The target is AGAP004197-PA-like protein from Protostomia.

Target sequence: MLHRKADIALIGLAVMGQNLILNMDSKGFVVCAYNRTVDKVTHFLENEAKGTNIIGASSLQDMVNKLKKPRKIMMLVKGKRNVGQHVRAGSIGP

Starting antibody Fv, with heavy and light chains each numbered sequentially: VH: EVQLVESGGDLVKPGGSLKLSCAASRFTFSDYQMSWVRQTPDKRLEWVATILKSGNYKYYPDSVKGRFTISRDNAKNTLYLQMSSLRSEDTAMYYCARRDYTGLPYWGQGTSVTVSS VL: DVVMTQTPLSLPVSLGDQASISCRSSQSVADSSGTNYLHWYLQKPGQSPKVLMYKASNRFSGVSDRFSGSGSGTDFTLKISRVEAEDLGVYFCSQDFQLPFTFGAGTKLELK

Modelled complex:
């Protein structure tokens, strides 16, 4: 049963996003994973993240609800407009 | 051939509770995500819940969130749907279905739930 | 929510006719790789639904090559080249791209 709030959320489950989540989990962080495409989240949780403490989110609101405060969210986007990693950290009000 | 058999459907009053079961056989139950889908009297289909292979991850639409709980017992090859705070709009045929990359390829025959005063 | 709109809701045919059923989603159901999370189900009279087509254009195992699916993004079509009696029933499209998973209202394929 997953009762622990996540330390950080990561949006984007391409190879870089998955590797980062798995690395954080291995160091004891509770990570919440989200992707708009449901199958990418569920596939990751059932395969690459099997046996980990990684939390899946069903929506952006669900993701926020599962985060500790202050909420830390990392967005990993793929595309020519979004070169590199986009990381935001900070407190998200109630 | 995949076999799914739902049971536990009944006539209940509004505000009541009911637990549905789905017995799975002729496949490795723990290797598949499972869903409940209902068909209302107007013949529309509505997704009700999905549970991942381990049973640790569960998903619901807003219409049933907080009232319904999907669960599974992989040792008994059985899927469950615990329904509470039942409403007349929950009246439907309830199907369990096996989920994979092709969507919902296998459905049971359904179990009928009627919520009426 | 992604609304799935099917047309027509009723499709009277004679055996041997070609039939065409449309499904439109209110938002794209394709991922960044172009995979369409759109599936077709057939519910024959007195039976539960069964998957017919998955990911828009792929026939499920054992489905006749008289069935074909096409479309992408928001607009999808199911075609039956020669309708047979075993094809009669209600056809549903659905998306499992994003939550909540949703179905169209159905198209009833029936004899004239």

Every structure and outcome here is a computed prediction, and none has been confirmed by experiment.

## Heavy Q33W

Heavy Q33, in CDR-H1, rests against target E46 and hydrogen-bonds to it. Is the Q33W mutant predicted to bind worse than the starting design?

Yes, far worse in the prediction, and it cannot be placed reliably on the target. The bulky indole probably does not fit where the slender amide meets the glutamate.

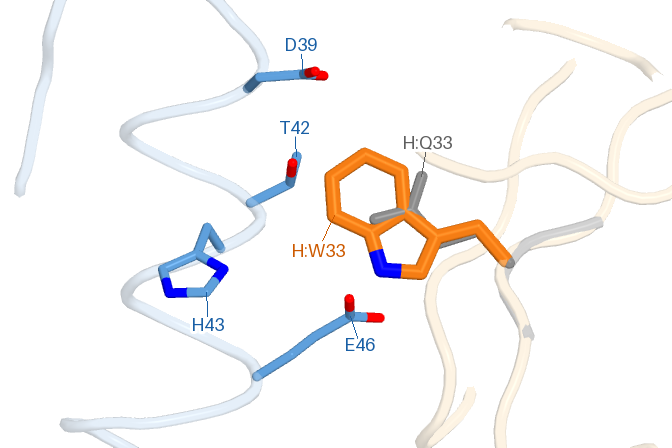
Heavy Q33W overlaid on the earlier pose, with the old side chain gray, the new one orange, and target D39, T42, H43 and E46 blue. Here and below, any dashes link polar atoms that lie close in one sampled model; the description keeps to bonds found in a majority of the models.

## Light L99F

Light L99, in CDR-L3, lies against target V38 and S58. How does the L99F mutant compare with the starting design in predicted affinity?

It is predicted to outperform the start and becomes the best design so far. Phenylalanine touches the same residues, while heavy Y59 loses contact with target T42. The broader ring probably covers the nonpolar valine more fully.

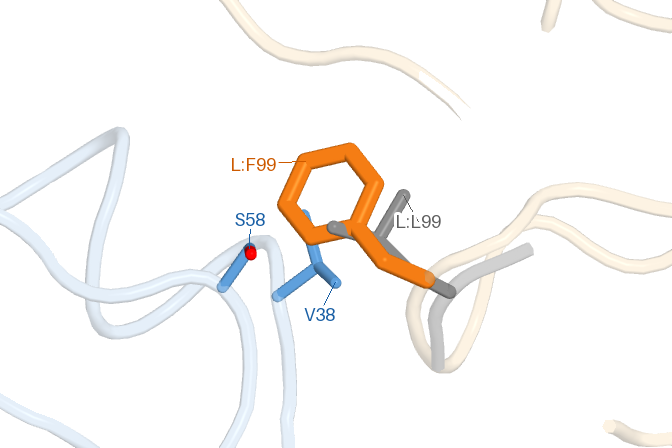
Light L99F beside target V38 and S58.

## Heavy L52R

Heavy L52, in CDR-H2, sits against T42, L45 and E46 on a target helix. After L52R, is the antibody expected to attach better?

No, it is expected to attach far less well, and its placement is uncertain. Although arginine could in principle pair with E46, its long, charged side chain probably disrupts a close fit.

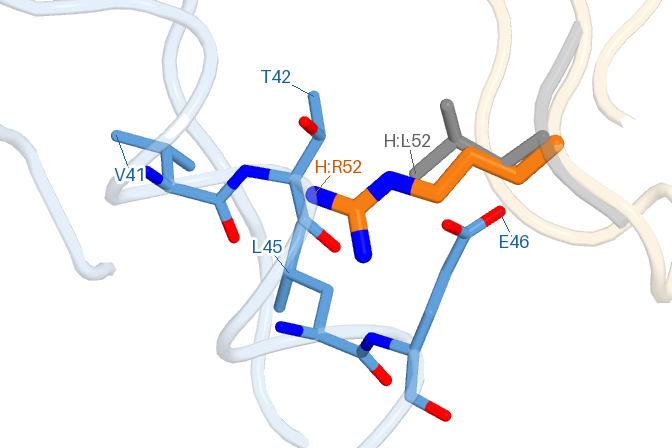
Heavy L52R overlaid on the earlier pose, with target V41, T42, L45 and E46.

## Heavy R99L

Heavy R99, in CDR-H3, forms a salt bridge with target D39. Would the R99L mutant be predicted to lose grip?

Yes, its modelled grip loosens greatly, and no dependable complex emerges. Leucine is shorter and uncharged, so it likely leaves the aspartate without its positive partner.

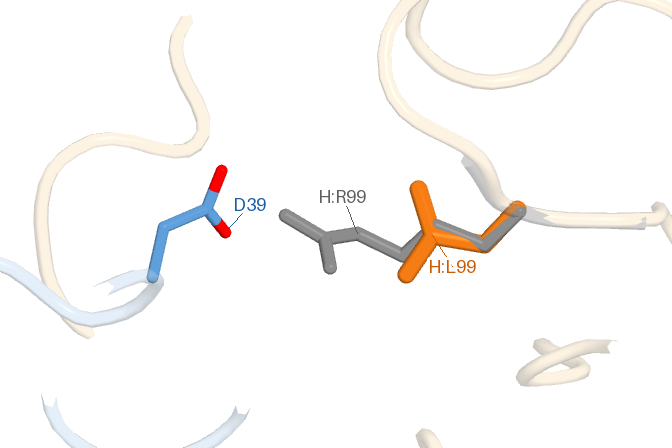
Heavy R99L overlaid on the earlier pose, with target D39.

## Heavy L52F

L52F puts a ring in place of the heavy-chain leucine that meets target T42, L45 and E46. Is predicted binding enhanced?

No, predicted binding is greatly diminished, with no trustworthy bound arrangement. Phenylalanine is still hydrophobic, which suggests that size and shape matter against this helix.

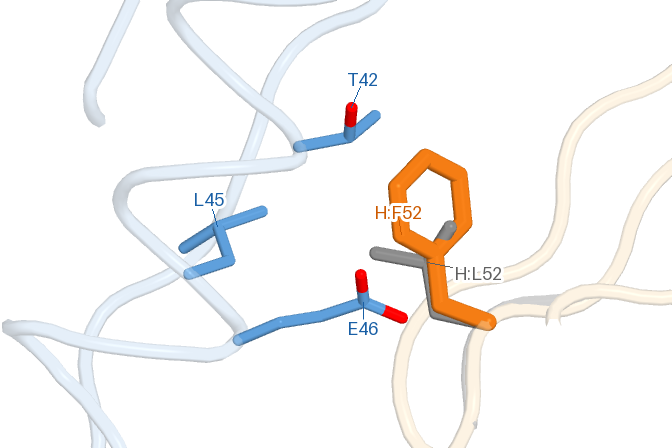
Heavy L52F overlaid on the earlier pose, with target T42, L45 and E46.

## Heavy K53G

Heavy K53, in CDR-H2, lies along target E46 and shares a backbone hydrogen bond with it. Would the K53G mutant be expected to bind less well than the best design so far?

Yes, it is predicted to bind much more weakly, and the antibody has no clear position on the target. Glycine removes the side chain and may make the loop too flexible to hold its backbone in place.

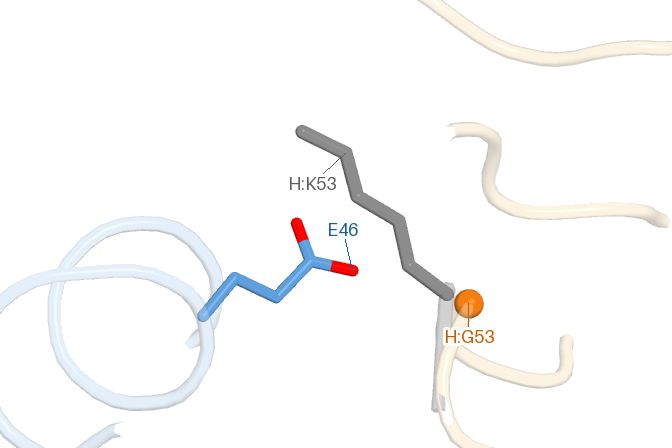
Heavy K53G overlaid on the earlier pose, with target E46.

## Light V29L

Light V29, in CDR-L1, has no consistent contact with the target. Is the V29L mutant predicted to bind worse than the best design so far?

No, the predictions are comparable, and valine stays. Leucine also makes no lasting contact. A salt bridge appears between light D31 and target K40, without evident benefit.

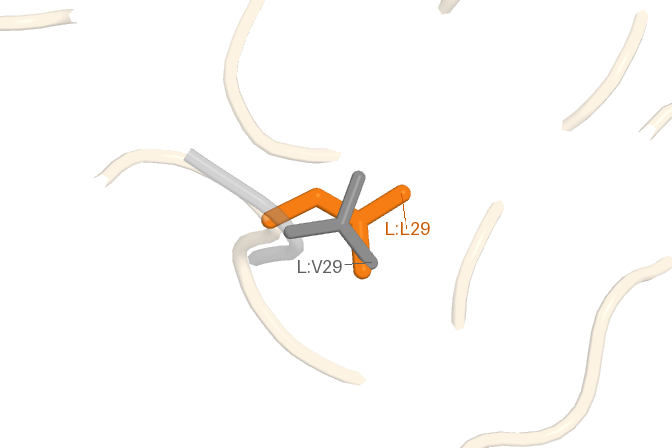
Light V29L, with no target residue near enough to show.

## Heavy Y57L

Heavy Y57, in CDR-H2, leans on target L45 and hydrogen-bonds to the backbone of target I54. How does the Y57L mutant compare in computed affinity?

Its computed affinity falls far short of that of the best design so far, and its bound position is doubtful. Leucine has neither the ring nor the hydroxyl, so it probably cannot reproduce this pairing of nonpolar and polar contact.

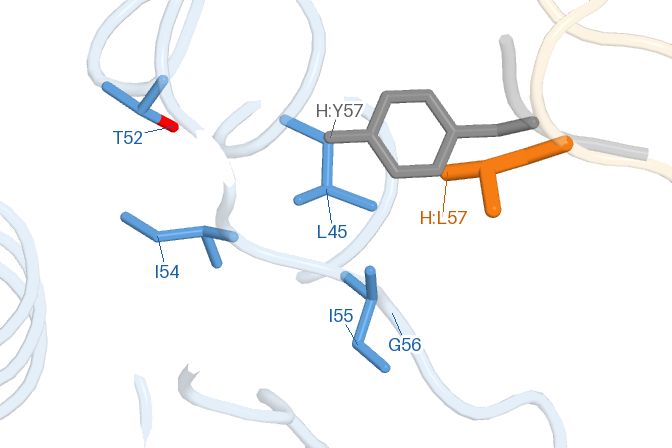
Heavy Y57L with target L45, T52, I54, I55 and G56.

## Light F97Y

Light F97, in CDR-L3, touches target T37, and its backbone hydrogen-bonds to that of target V38. After F97Y, is the antibody expected to attach better?

No, it is expected to attach about as before, and the mutation is not kept. Tyrosine preserves both interactions and also reaches target R36, which apparently adds little.

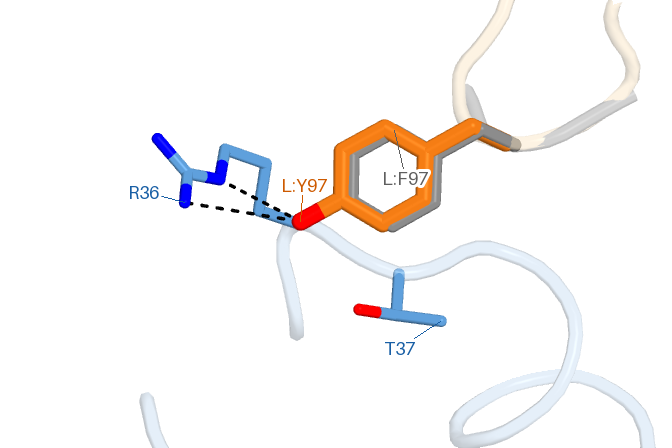
Light F97Y beside target R36 and T37.

## Light F99A

Light F99, adopted earlier, covers target V38 and S58. Would the F99A mutant be predicted to lose grip?

Yes, its modelled grip loosens. Alanine only grazes those residues, and renewed contact between heavy Y59 and target T42 does not compensate. With phenylalanine ahead of both leucine and alanine, this site seems to reward a large nonpolar surface.

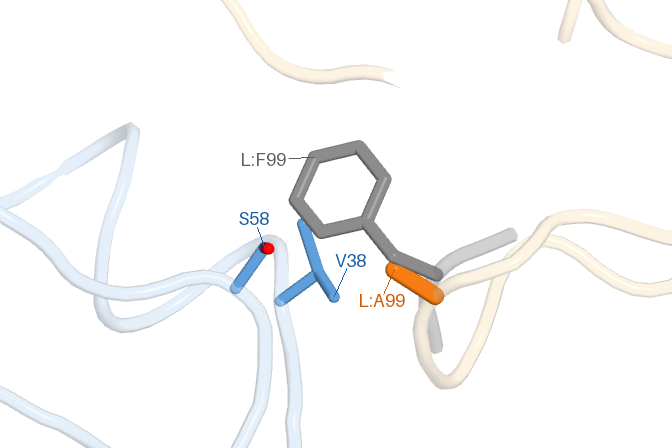
Light F99A beside target V38 and S58.

## Light F101P

Light F101, in CDR-L3, also presses against target V38. Does F101P enhance predicted binding?

No, predicted binding drops sharply, leaving no convincing complex. Proline removes the aromatic surface and constrains the backbone, and either change could be responsible.

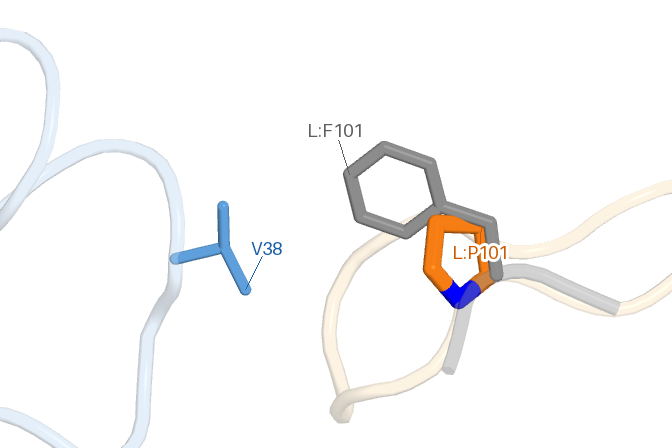
Light F101P overlaid on the earlier pose, with target V38.

## Heavy Q33N

Q33N shortens by one carbon the heavy-chain glutamine that touches and hydrogen-bonds to target E46. Would this mutant be expected to bind less well than the best design so far?

Yes, it is predicted to bind more weakly. Asparagine makes no stable target contact, probably for lack of reach. Target E46 loses its backbone hydrogen bond with heavy K53 while gaining hydrogen bonds with heavy S54 and contact with heavy Y57, but these gains do not rescue the mutant.

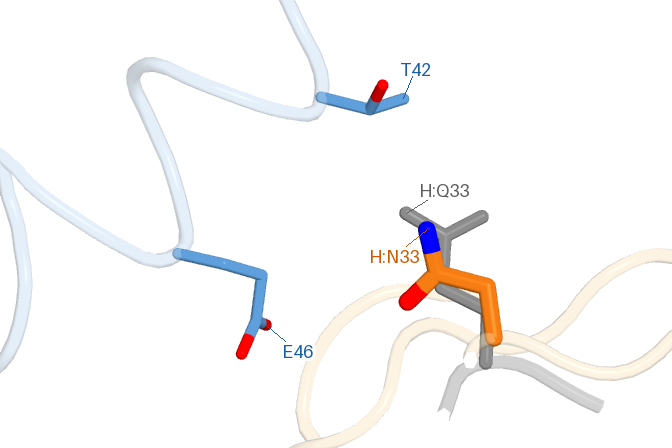
Heavy Q33N with target T42 and E46.

## Light S33D

Light S33, in CDR-L1, makes no sustained contact with the target. Is the S33D mutant predicted to bind worse than the best design so far?

No, it is predicted to bind better, and S33D is carried forward with light L99F. The aspartate makes no sustained contact either, but nearby light D31 now touches and hydrogen-bonds to target T37 and forms a salt bridge with target K40. The added charge may reposition the loop or favor its approach to the lysine. Light V29L produces the same bridge without a gain, so the bridge alone is an unlikely explanation.

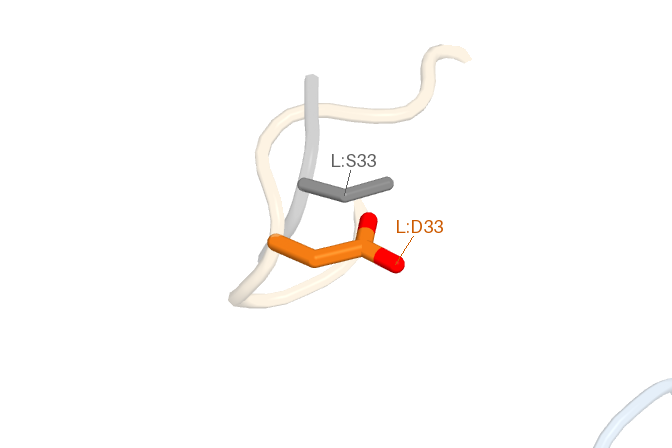
Light S33D, with no target residue near enough to show.

## Light S28T

Light S28, also in CDR-L1, has no regular partner on the target. How does the S28T mutant compare in predicted affinity?

It is predicted to match the best design so far closely, and serine stays. Threonine merely brushes target R36, probably too lightly to matter.

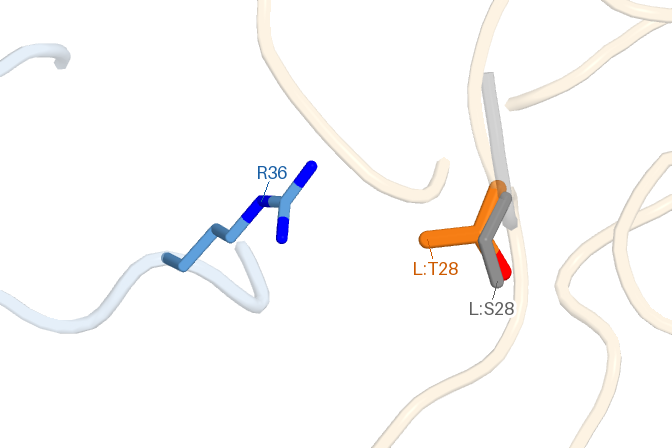
Light S28T beside target R36.

## Heavy L52I

In the best design so far, heavy L52 contacts target T42 and E46. After L52I, is the antibody expected to attach better?

No, it is expected to attach far less well. Isoleucine meets the same residues, and heavy Y59 gains contact with T42, so the contacts do not explain the loss. Branching closer to the backbone may strain the fit.

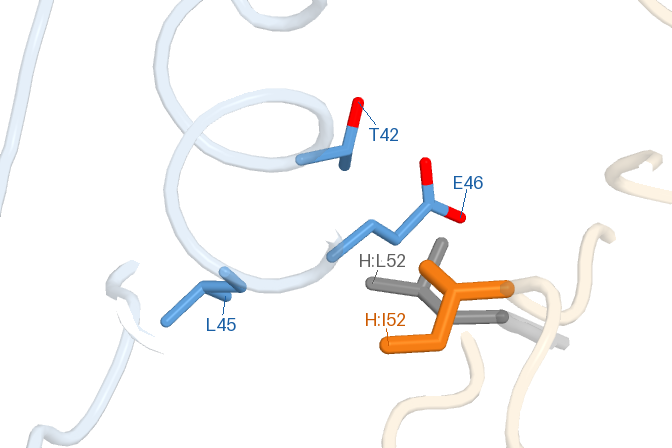
Heavy L52I beside target T42, L45 and E46.

## Light Y37A

Light Y37, in CDR-L1, rests on target T37 and D39. Would the Y37A mutant be predicted to lose grip?

Yes, its modelled grip loosens, and alanine keeps neither contact. Elsewhere, heavy Y57 reaches target I55, light S32 hydrogen-bonds to target K40, and light K55 forms a salt bridge with target D39. These apparently cannot replace the surface the ring covers.

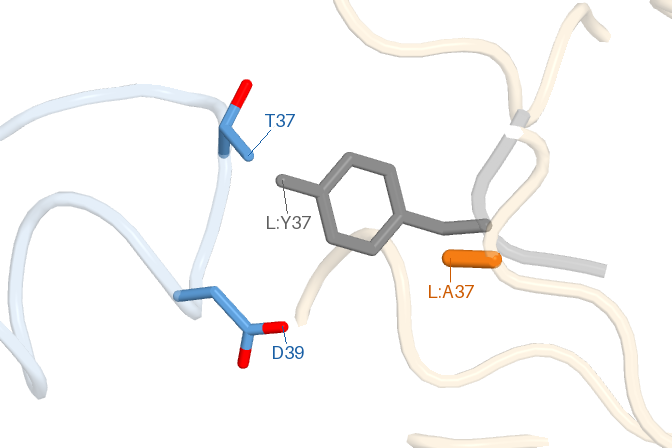
Light Y37A with target T37 and D39.

## Heavy Q33H with light F97I

Heavy Q33 touches and hydrogen-bonds to target E46. Light F97 now lies against target R36 and T37 and keeps its backbone bond with target V38. Do heavy Q33H and light F97I together enhance predicted binding?

Yes, predicted binding is enhanced, and both mutations are kept. Isoleucine retains the contacts of phenylalanine, while histidine only skims target T42 and E46. Heavy S54 gains hydrogen bonds with E46 as heavy K53 loses its own, and heavy Y57 gains contact with E46 but loses its bond to target I54.

A similar rearrangement around E46 accompanies the unfavorable heavy Q33N, so it does not by itself explain the gain. Neither mutation is tested alone, so neither can take the credit.

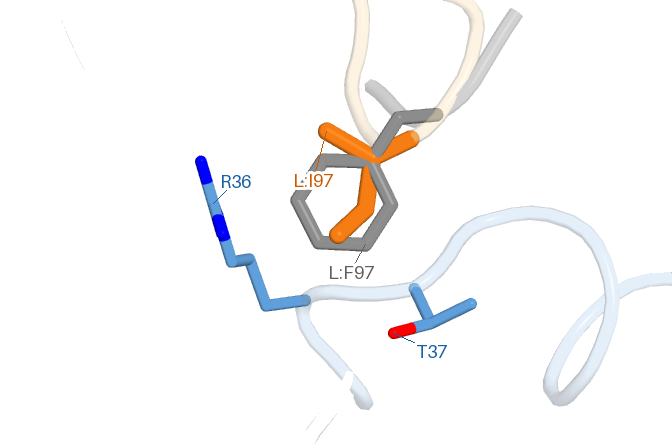
Light F97I, one of the paired mutations, beside target R36 and T37.

## The final design and what the target favors

The best design overall carries heavy Q33H and light S33D, F97I and L99F. It is predicted to bind far better than the start, with moderate confidence in the modelled interface.

Final sequence: VH: EVQLVESGGDLVKPGGSLKLSCAASRFTFSDYHMSWVRQTPDKRLEWVATILKSGNYKYYPDSVKGRFTISRDNAKNTLYLQMSSLRSEDTAMYYCARRDYTGLPYWGQGTSVTVSS VL: DVVMTQTPLSLPVSLGDQASISCRSSQSVADSDGTNYLHWYLQKPGQSPKVLMYKASNRFSGVSDRFSGSGSGTDFTLKISRVEAEDLGVYFCSQDIQFPFTFGAGTKLELK

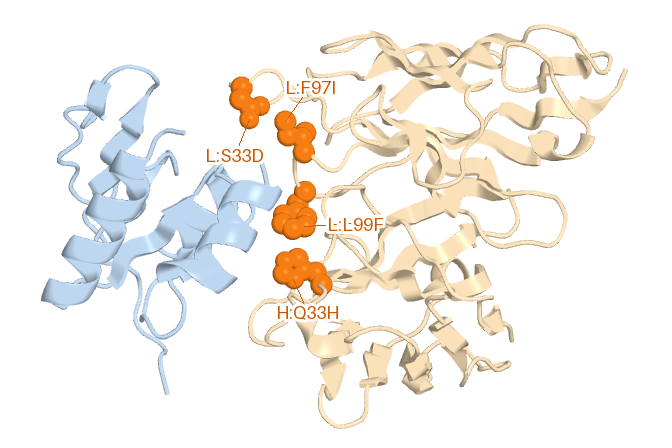
The final complex, with the target pale blue, the antibody pale orange, and side chains that differ from the start as orange spheres.

Against target T42, L45 and E46, the predictions favor leucine at heavy 52, lysine over glycine at heavy 53, and tyrosine at heavy 57. Heavy S54 and Y59 add contacts but are untested. Target D39 appears to need a positive partner, supplied by heavy R99.

On the light chain, the predictions favor aromatic rings at 99 and 101 around target V38, and at 37 against target T37 and D39. Aspartate at light 33 seems to help indirectly, perhaps through light D31. Light 97 keeps its backbone bond to V38 as phenylalanine, tyrosine or isoleucine, with isoleucine's advantage seen only alongside histidine at heavy 33.

The predictions argue against tryptophan or asparagine at heavy 33, removing the charge at heavy 99, and stripping the rings from heavy 57 or light 37, 99 and 101. They also discourage replacing heavy L52, even with something as similar as isoleucine.